# Fitting an antibody to a DUF5619 protein

The surface this antibody Fv covers on its target, a DUF5619 domain-containing protein from Fodinibius, spans several strands, a short stretch of helix and nearby loops. It mixes small and aromatic side chains with acidic ones. All structures and binding outcomes here come from computation, not measurement.

Target: MDSTVQQQKNFAIEFARKLASQDYGTAYTMTATGYKHSTSLEDMQNKFEVIVTDDWNIGQIVAGEYMASWPNKQPEDLGWVYVAISGDLYSEAITVTICNENDQLKIREVEFGRP

Starting antibody: VH: EVQLVESGGGLIQPGGSLRLSCAASGLTLSKYYMSWVRQAPGKGLEWVSVIKPKGVTYYADSVKGRFTISRDNSKNTLYLQMNSLRAEDTAVYYCARYGRPSDSWGQGTLVTVSS VL: DIQMTQSPSSLSASVGDRVTITCQASQDIFIFLNWYQQKPGKAPKLLIYDIDKLGTGVPSRFSGSGSGTDFTFTISSLQPEDIATYYCQQDFSNRITFGQGTRLEIK

Structure prediction before any mutation:
């Protein structure tokens, strides 16, 4: 049914946690069909690995700003979530667009890195 | 055991160039966000530039186009190439390694830009 | 760029006093607020990160709080070795900025 803001934030945190633990396979399954058409698993991995390396300890992953409306929102989109990824070597972020695809939460778009 | 040692500071005329070096020991420089931060005499801290492990760089507006951060991984040394120097670039320049729960800073090297 | 405004610019306090320094960001910086200590003639050192987490070896008399745009740094009982300039710093953006600093002296 309709997902809450907190459910969307939790989904975004889980996606970020899979990236941070290098479980790119699971992270990729969380992405929407449209994302997969434009971005391969290897492309997604490479974009994330530009901002972090595989040799760090995660301190915290926290969902911040949530927006229900933004420029270029698509009909299937639910929310836009900013996720902080902080650790011993890095203080970074990703921004994700969450959509509904076949009654499941999916990642439609990802921006890697702090503004 | 971790040491960052800056060098290359000195007196230079406006319009001149200098290259600062930061020799690192006790750490592998390319694993970390490495920064230059400057402090004019009697003033506060001003971030200058950062280089990330994968080589992405960012600059303060006041130095963009004139300064270049780089590193030589084989020498474990960070550099700041400073061109078109101005009087307002006069400062102690620190080399800093990002880290949580602790960071590392050098002792600084003084750059004086004066006629 | 995100402006960081500290208050006060300087203060004097007695040993044992509670000291409070505030920092305001020009936009919401979420959790990305850190505090640095710079003792006279020395390089800065990380004191508090991500609003309220203590750096290595930092005594528990130091604390941080706040959210969004308004942040507070506190020394619960001032000690003589706390003579320093304190800076807030945001790393929300790749373009890092510091506050102007607060010089703390002991009477």
């Amino acid at each position: 049914m309709d997902s809450t803001v907190q459910q969307q934030k939790n989904f975004a945190i889980e996606f970020a946690r899979k990236l941070a633990s290098q479980d790119y396979g699971t992270a990729y399954t969380m992405t929407a069909t449209g994302y997969k058409h434009s971005t391969s698993l290897e492309d997604m991995q490479n974009k994330f690995e530009v901002i972090v390396t595989d040799d760090w300890n995660i301190g915290q992953i926290v969902a911040g700003e949530y927006m229900a409306s933004w420029p270029n929102k698509q009909p299937e989109d639910l929310g836009w979530v900013y996720v902080a990824i902080s650790g011993d070597l890095y203080s970074e972020a990703i921004t994700v667009t969450i959509c509904n695809e076949n009654d499941q939460l999916k990642i439609r778009e990802v921006e890697f890195g702090r503004p | 055991e971790v040491q960052l040692v800056e060098s290359g500071g000195g007196l230079i005329q406006p319009g001149g160039s200098l290259r600062l070096s930061c020799a690192a020991s006790g750490l592998t420089l390319s694993k970390y966000y490495m920064s230059w931060v400057r402090q004019a005499p009697g003033k506060g801290l001003e971030w200058v530039s950062v280089i990330k492990p994968k080589g992405v760089t960012y600059y303060a507006d006041s130095v963009k186009g004139r300064f270049t951060i780089s590193r030589d991984n084989s020498k474990n040394t960070l550099y700041l190439q400073m061109n078109s120097l101005r009087a307002e670039d006069t400062a102690v320049y620190y080399c800093a390694r990002y880290g949580r729960p602790s960071d590392s800073w050098g002792q600084g090297t003084l750059v004086t830009v004066s006629s | 760029d995100i402006q960081m405004t500290q208050s006060p610019s300087s203060l004097s306090a007695s040993v044992g006093d509670r000291v409070t320094i505030t920092c305001q960001a020009s936009q919401d910086i979420f959790i990305f607020l850190n505090w640095y200590q710079q003792k006279p003639g020395k390089a800065p050192k990380l004191l508090i990160y991500d609003i309220d987490k203590l750096g290595t070896g930092v005594p528990s008399r130091f604390s941080g709080s706040g959210s969004g745009t308004d942040f507070t740094f506190t020394i619960s009982s001032l000690q003589p070795e706390d003579i320093a300039t304190y800076y807030c710093q945001q790393d929300f953006s790749n373009r890092i900025t510091f506050g102007q600093g607060t010089r703390l002296e002991i009477k």

Numbering runs sequentially along each chain. Each mutant is built on and compared with the template, the best design so far.

## Mutant 1

Does predicted affinity rise with heavy-chain K to L at position 31, Y to K at 32, P to N at 53 and G to L at 99? No, it falls.

The salt bridge to target D55 moves from heavy-chain position 31 to 32, and packing against target L89 passes from heavy-chain Y32 to L99. Heavy-chain N53 adds a hydrogen bond to the target's E49 backbone. These trades do not obviously explain the decline.

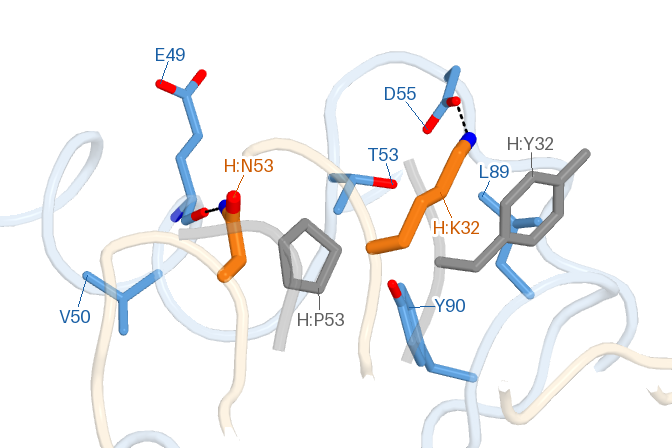
Heavy-chain P to N at 53 and Y to K at 32 near target E49, D55 and L89, with old side chains gray, new ones orange and target residues blue. These views use one predicted model apiece and draw its polar contacts as dashes; only those that persist from model to model count as bonds in the text.

## Mutant 2

Is a better binder predicted from heavy-chain K to R at 31, Y to K at 33 and G to E at 99, plus light-chain F to M at 32? No, a far worse one.

The mutant cannot be placed reliably. In the template, heavy-chain Y33 meets target I51, Y90 and E92, while light-chain F32 covers target Y82, A84 and S91. Losing both rings may undermine both chains' footing.

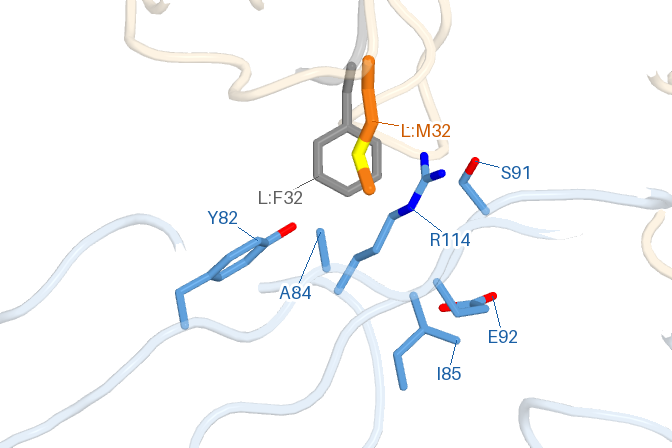
Light-chain F to M at 32, beside target Y82, A84 and S91.

## Mutant 3

Do heavy-chain K to E at 52 and light-chain F to V at 92 help or harm modelled binding? They harm it greatly.

No dependable structure emerges. Heavy-chain K52 pairs with target E92 in the template, so reversing its charge plausibly brings repulsion. The light chain also loses a ring that rests on target Y82 and P115.

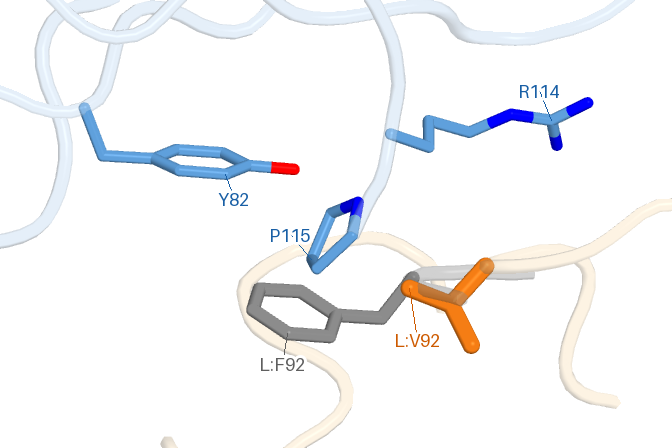
Light-chain F to V at 92, beside target Y82 and P115.

## Mutant 4

Does the prediction favor heavy-chain Y to I at 33 with light-chain F to I at 92? It strongly disfavors them.

Heavy-chain I33 still touches target Y90 but lacks tyrosine's hydrogen bonds to target I51 and E92. Light-chain I92 holds target Y82 but releases P115, and light-chain I31 leaves target A84.

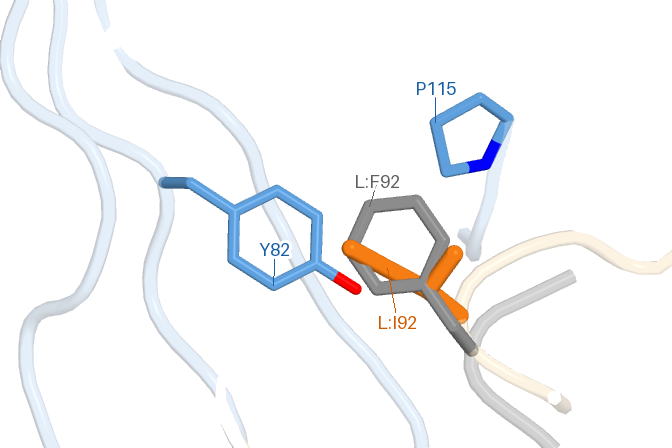
Light-chain F to I at 92, beside target Y82 and P115.

## Mutant 5

Is computed affinity enhanced by heavy-chain K to L at 31 and Y to F at 33, plus light-chain F to Y at 30 and I to Y at 31? No, it drops sharply.

The new arrangement is uncertain. The heavy chain gives up the charge that pairs with target D55 and a hydrogen-bonding hydroxyl, while larger light-chain residues may crowd target A84.

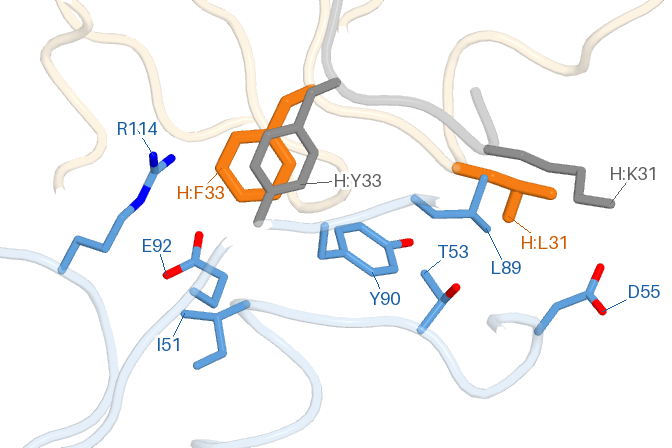
Heavy-chain Y to F at 33 and K to L at 31, overlaid on the template's pose near target D55 and E92.

## Mutant 6

Should heavy-chain K to A at 52 and light-chain F to P at 30 make a better binder? No, it is predicted to be worse.

Alanine removes the salt bridge to target E92, along with a like-charge approach to target R114. Phenylalanine spans target V62, A63, G64, Y82 and A84, whereas proline reaches only G64 and Y82.

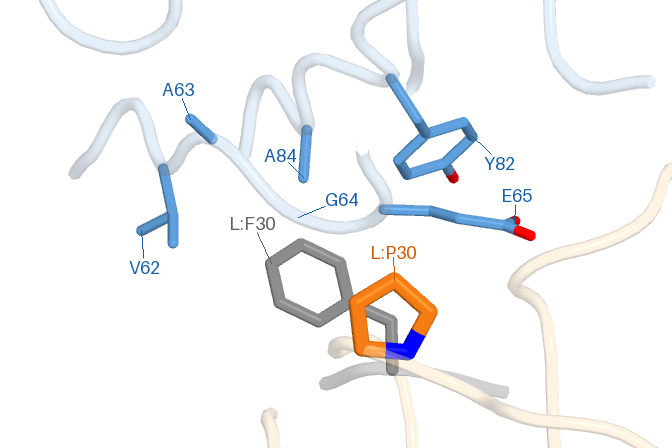
Light-chain F to P at 30, beside target V62, G64 and Y82.

## Mutant 7

Do heavy-chain G to I at 99 and light-chain D to A at 91 help or harm? They harm predicted binding badly.

Heavy-chain I99 and R100 gain contact with target L89, and light-chain A91 keeps the backbone hydrogen bond to target R114. The contacts leave this loss unexplained.

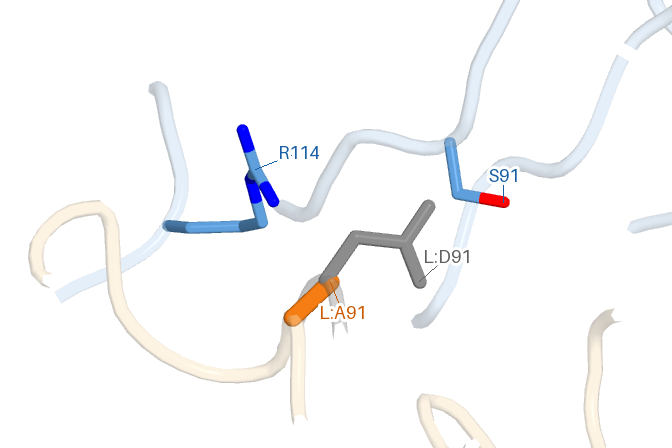
Light-chain D to A at 91, beside target S91 and R114.

## Mutant 8

Do light-chain D to F at 91 and F to N at 92 favor or disfavor modelled binding? They favor it, and this mutant becomes the template.

Light-chain F91 adds packing against target S91 while keeping its backbone bond to target R114. Light-chain N92 gives up target P115 but hydrogen-bonds to target Y82. Heavy-chain R100 gains contacts with target G87, L89 and S91, although light-chain D50 and S93 lose hydrogen bonds. Shifting the ring along the loop may fill space better while letting an amide meet the tyrosine.

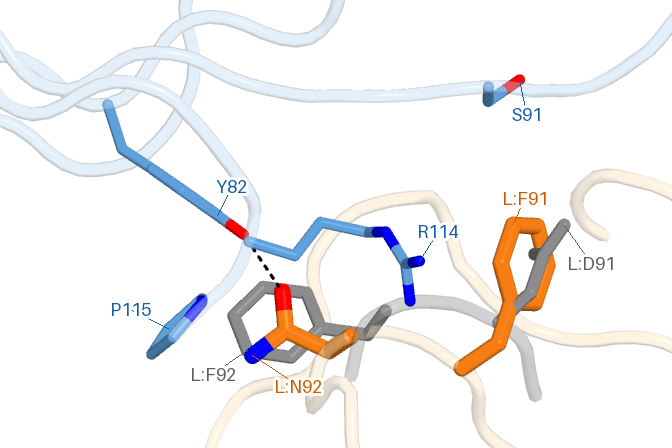
Light-chain D to F at 91 and F to N at 92, beside target Y82, S91 and R114.

## Mutant 9

Does expected affinity improve with heavy-chain V to P at 56 and G to A at 99? No, it is comparable, so the template stays.

Heavy-chain P56 sits more snugly against target V50, while heavy-chain A99, like glycine, only grazes target L89. The extra packing brings no evident benefit.

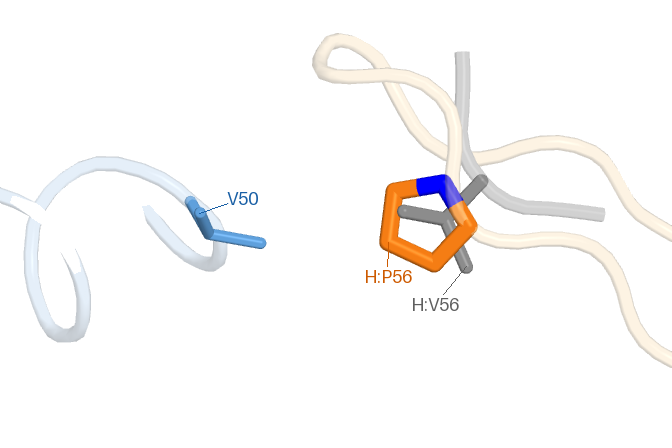
Heavy-chain V to P at 56, beside target V50.

## Mutant 10

Is the mutant with heavy-chain G to A at 99 and P to S at 101 predicted to bind better? Yes, and both changes carry forward.

Heavy-chain A99 merely brushes target D88 and L89, and position 101 makes no lasting contact before or after. Since alanine also appears in mutant 9, serine or the pairing may matter, perhaps through loop shape.

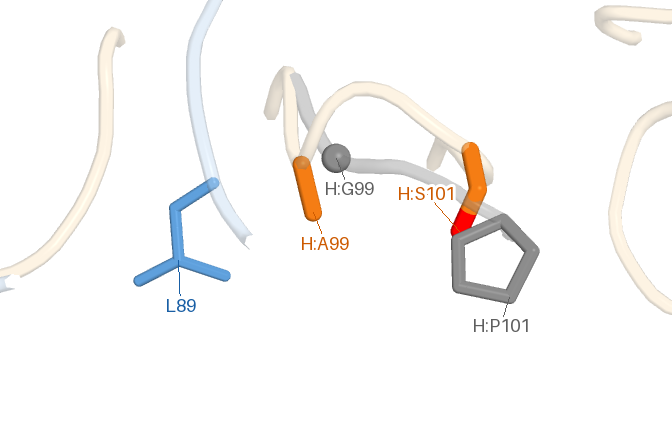
Heavy-chain G to A at 99 and P to S at 101, with target L89.

## Mutant 11

Do heavy-chain S to D at 102 and D to T at 103, plus light-chain G to A at 55 and I to V at 96, help or harm? They help predicted binding, giving a new template.

None of these positions steadily touches the target, before or after. Heavy-chain R100, however, trades target G87, L89 and S91 for packing and hydrogen bonding with target S86, suggesting an indirect effect on its loop.

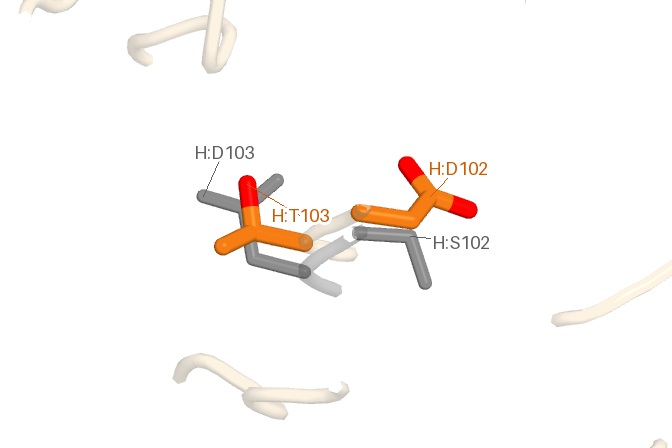
Heavy-chain S to D at 102 and D to T at 103, with no target residue near enough to draw.

## Mutant 12

Is modelled binding favored by heavy-chain Y to H at 98 with light-chain F to Y at 30, I to A at 31 and N to L at 94? It is heavily disfavored.

No trustworthy pose results. Light-chain N94 hydrogen-bonds to target R114 and P115 in the template, and leucine's side chain cannot make such bonds, though any of the changes could contribute.

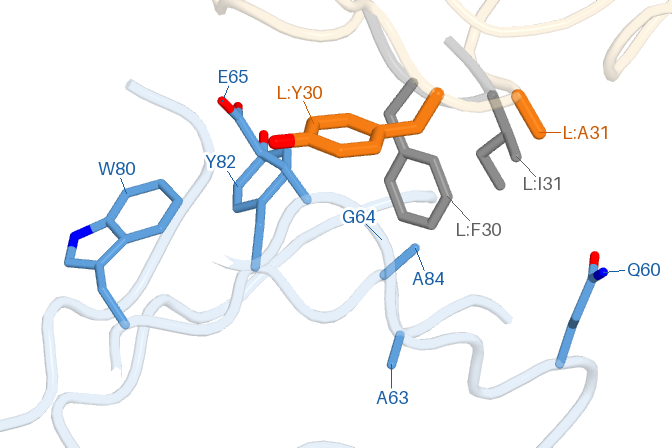
Light-chain F to Y at 30 and I to A at 31, overlaid on the template's pose near target G64, Y82 and A84.

## Mutant 13

Does computed affinity increase with light-chain F to L at 30 and I to G at 31? No, it is much diminished.

Leucine keeps target G64 and Y82 but loses V62, A63 and A84, and glycine also lets go of A84. These mostly small strand residues seem to need broad nonpolar cover.

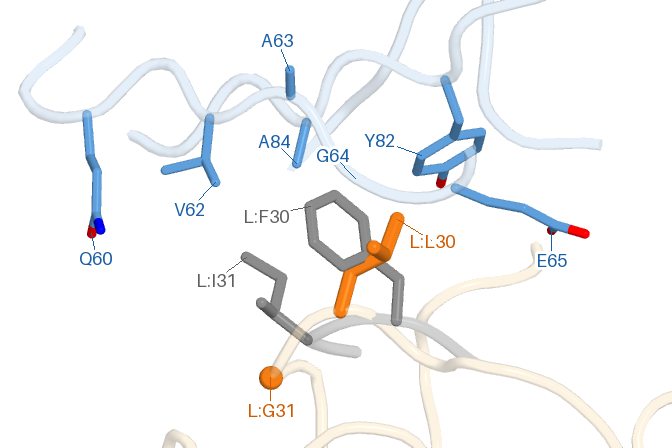
Light-chain F to L at 30 and I to G at 31, beside target V62, Y82 and A84.

## Mutant 14

Do heavy-chain Y to F at 33 and Y to G at 98 yield a better predicted binder? No, a worse one.

Heavy-chain F33 still lies against target Y90 but has no hydroxyl to offer target E92. Heavy-chain position 98 makes only glancing contact either way, though glycine might loosen its loop.

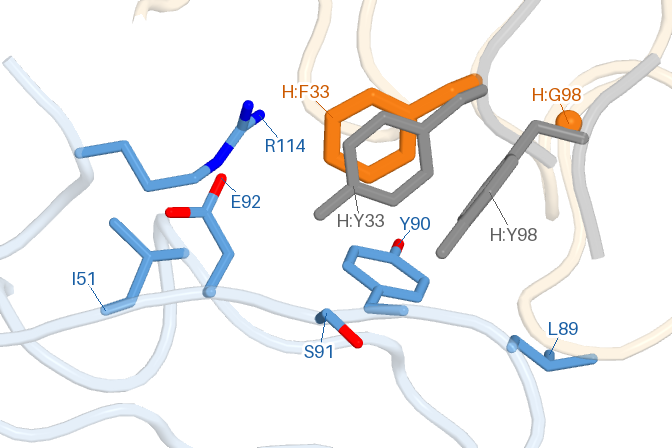
Heavy-chain Y to F at 33 and Y to G at 98, beside target L89, Y90 and E92.

## Mutant 15

Does heavy-chain Y to N at 32, with light-chain F to Y at 30, I to T at 31 and N to R at 92, help or harm? The combination severely harms expected binding.

Light-chain Y30 and R92 gain polar contacts with target E65, including a salt bridge. But the changed residues lose packing on target V62, A63, A84 and L89, and the hydrogen bond to target Y82. The new bonds apparently cannot compensate.

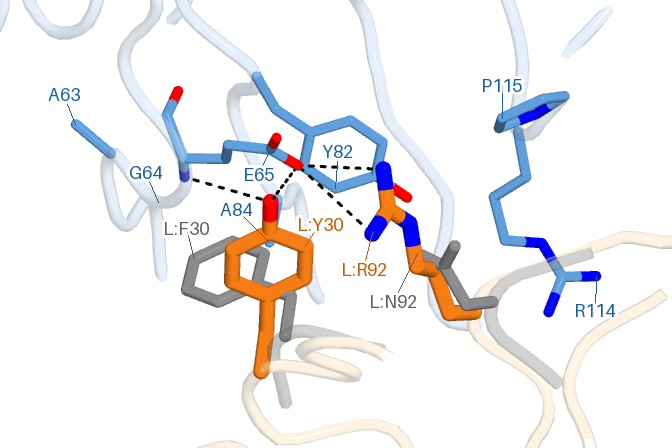
Light-chain F to Y at 30 and N to R at 92, beside target E65 and Y82.

## Mutant 16

Does the prediction favor light-chain F to D at 91 and N to I at 94? It strongly disfavors them.

The complex has no reliable arrangement. The changes remove the ring against target S91 and the amide beside target R114 and P115, probably loosening the hold on the target's tail.

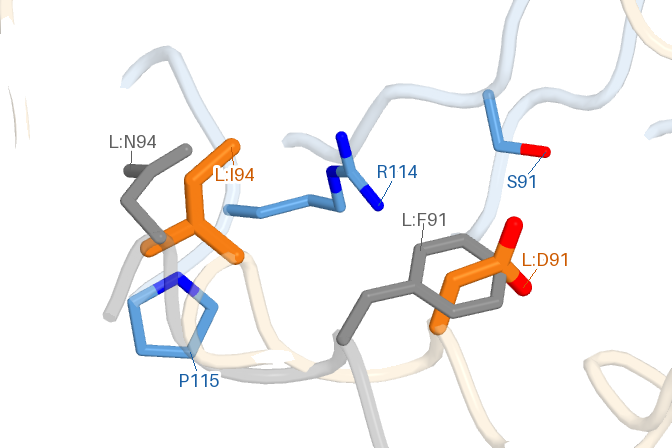
Light-chain F to D at 91 and N to I at 94, beside target S91, R114 and P115.

## What the predictions favor

The best design is mutant 11, predicted to bind far better than the start. It carries heavy-chain A99, S101, D102 and T103, and light-chain A55, F91, N92 and V96.

Final antibody: VH: EVQLVESGGGLIQPGGSLRLSCAASGLTLSKYYMSWVRQAPGKGLEWVSVIKPKGVTYYADSVKGRFTISRDNSKNTLYLQMNSLRAEDTAVYYCARYARSDTSWGQGTLVTVSS VL: DIQMTQSPSSLSASVGDRVTITCQASQDIFIFLNWYQQKPGKAPKLLIYDIDKLATGVPSRFSGSGSGTDFTFTISSLQPEDIATYYCQQFNSNRVTFGQGTRLEIK

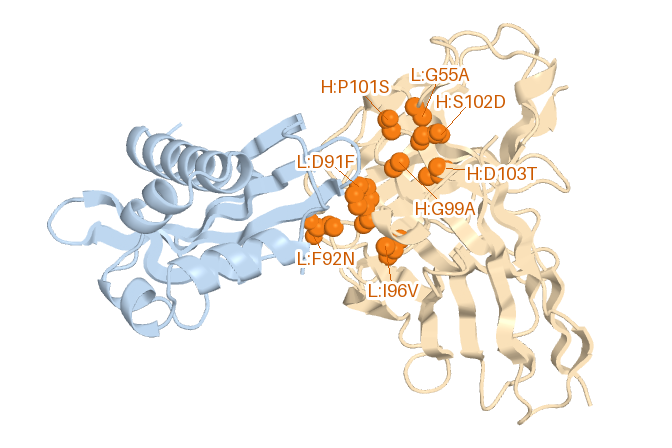
The final complex, with the target pale blue, the binder pale orange and side chains that differ from the start as orange spheres.

Every mutant combines changes, so individual preferences are inferences. On the light chain, the predictions favor broad nonpolar side chains, F30, I31 and F32, over the target's strands around Y82 and A84. They also favor a ring at light-chain 91 against target S91, with amides at light-chain 92 and 94 to bond with target Y82, R114 and P115.

On the heavy chain, they favor Y33's hydroxyl and K52's positive charge facing target E92, Y32's ring against target L89, and a loop that presents R100 to target S86. Bulky residues at heavy-chain 99 appear only in losing mutants. Avoid shrinking the nonpolar cover, trading it for polar contacts with target E65, or removing the partners of target E92 and R114.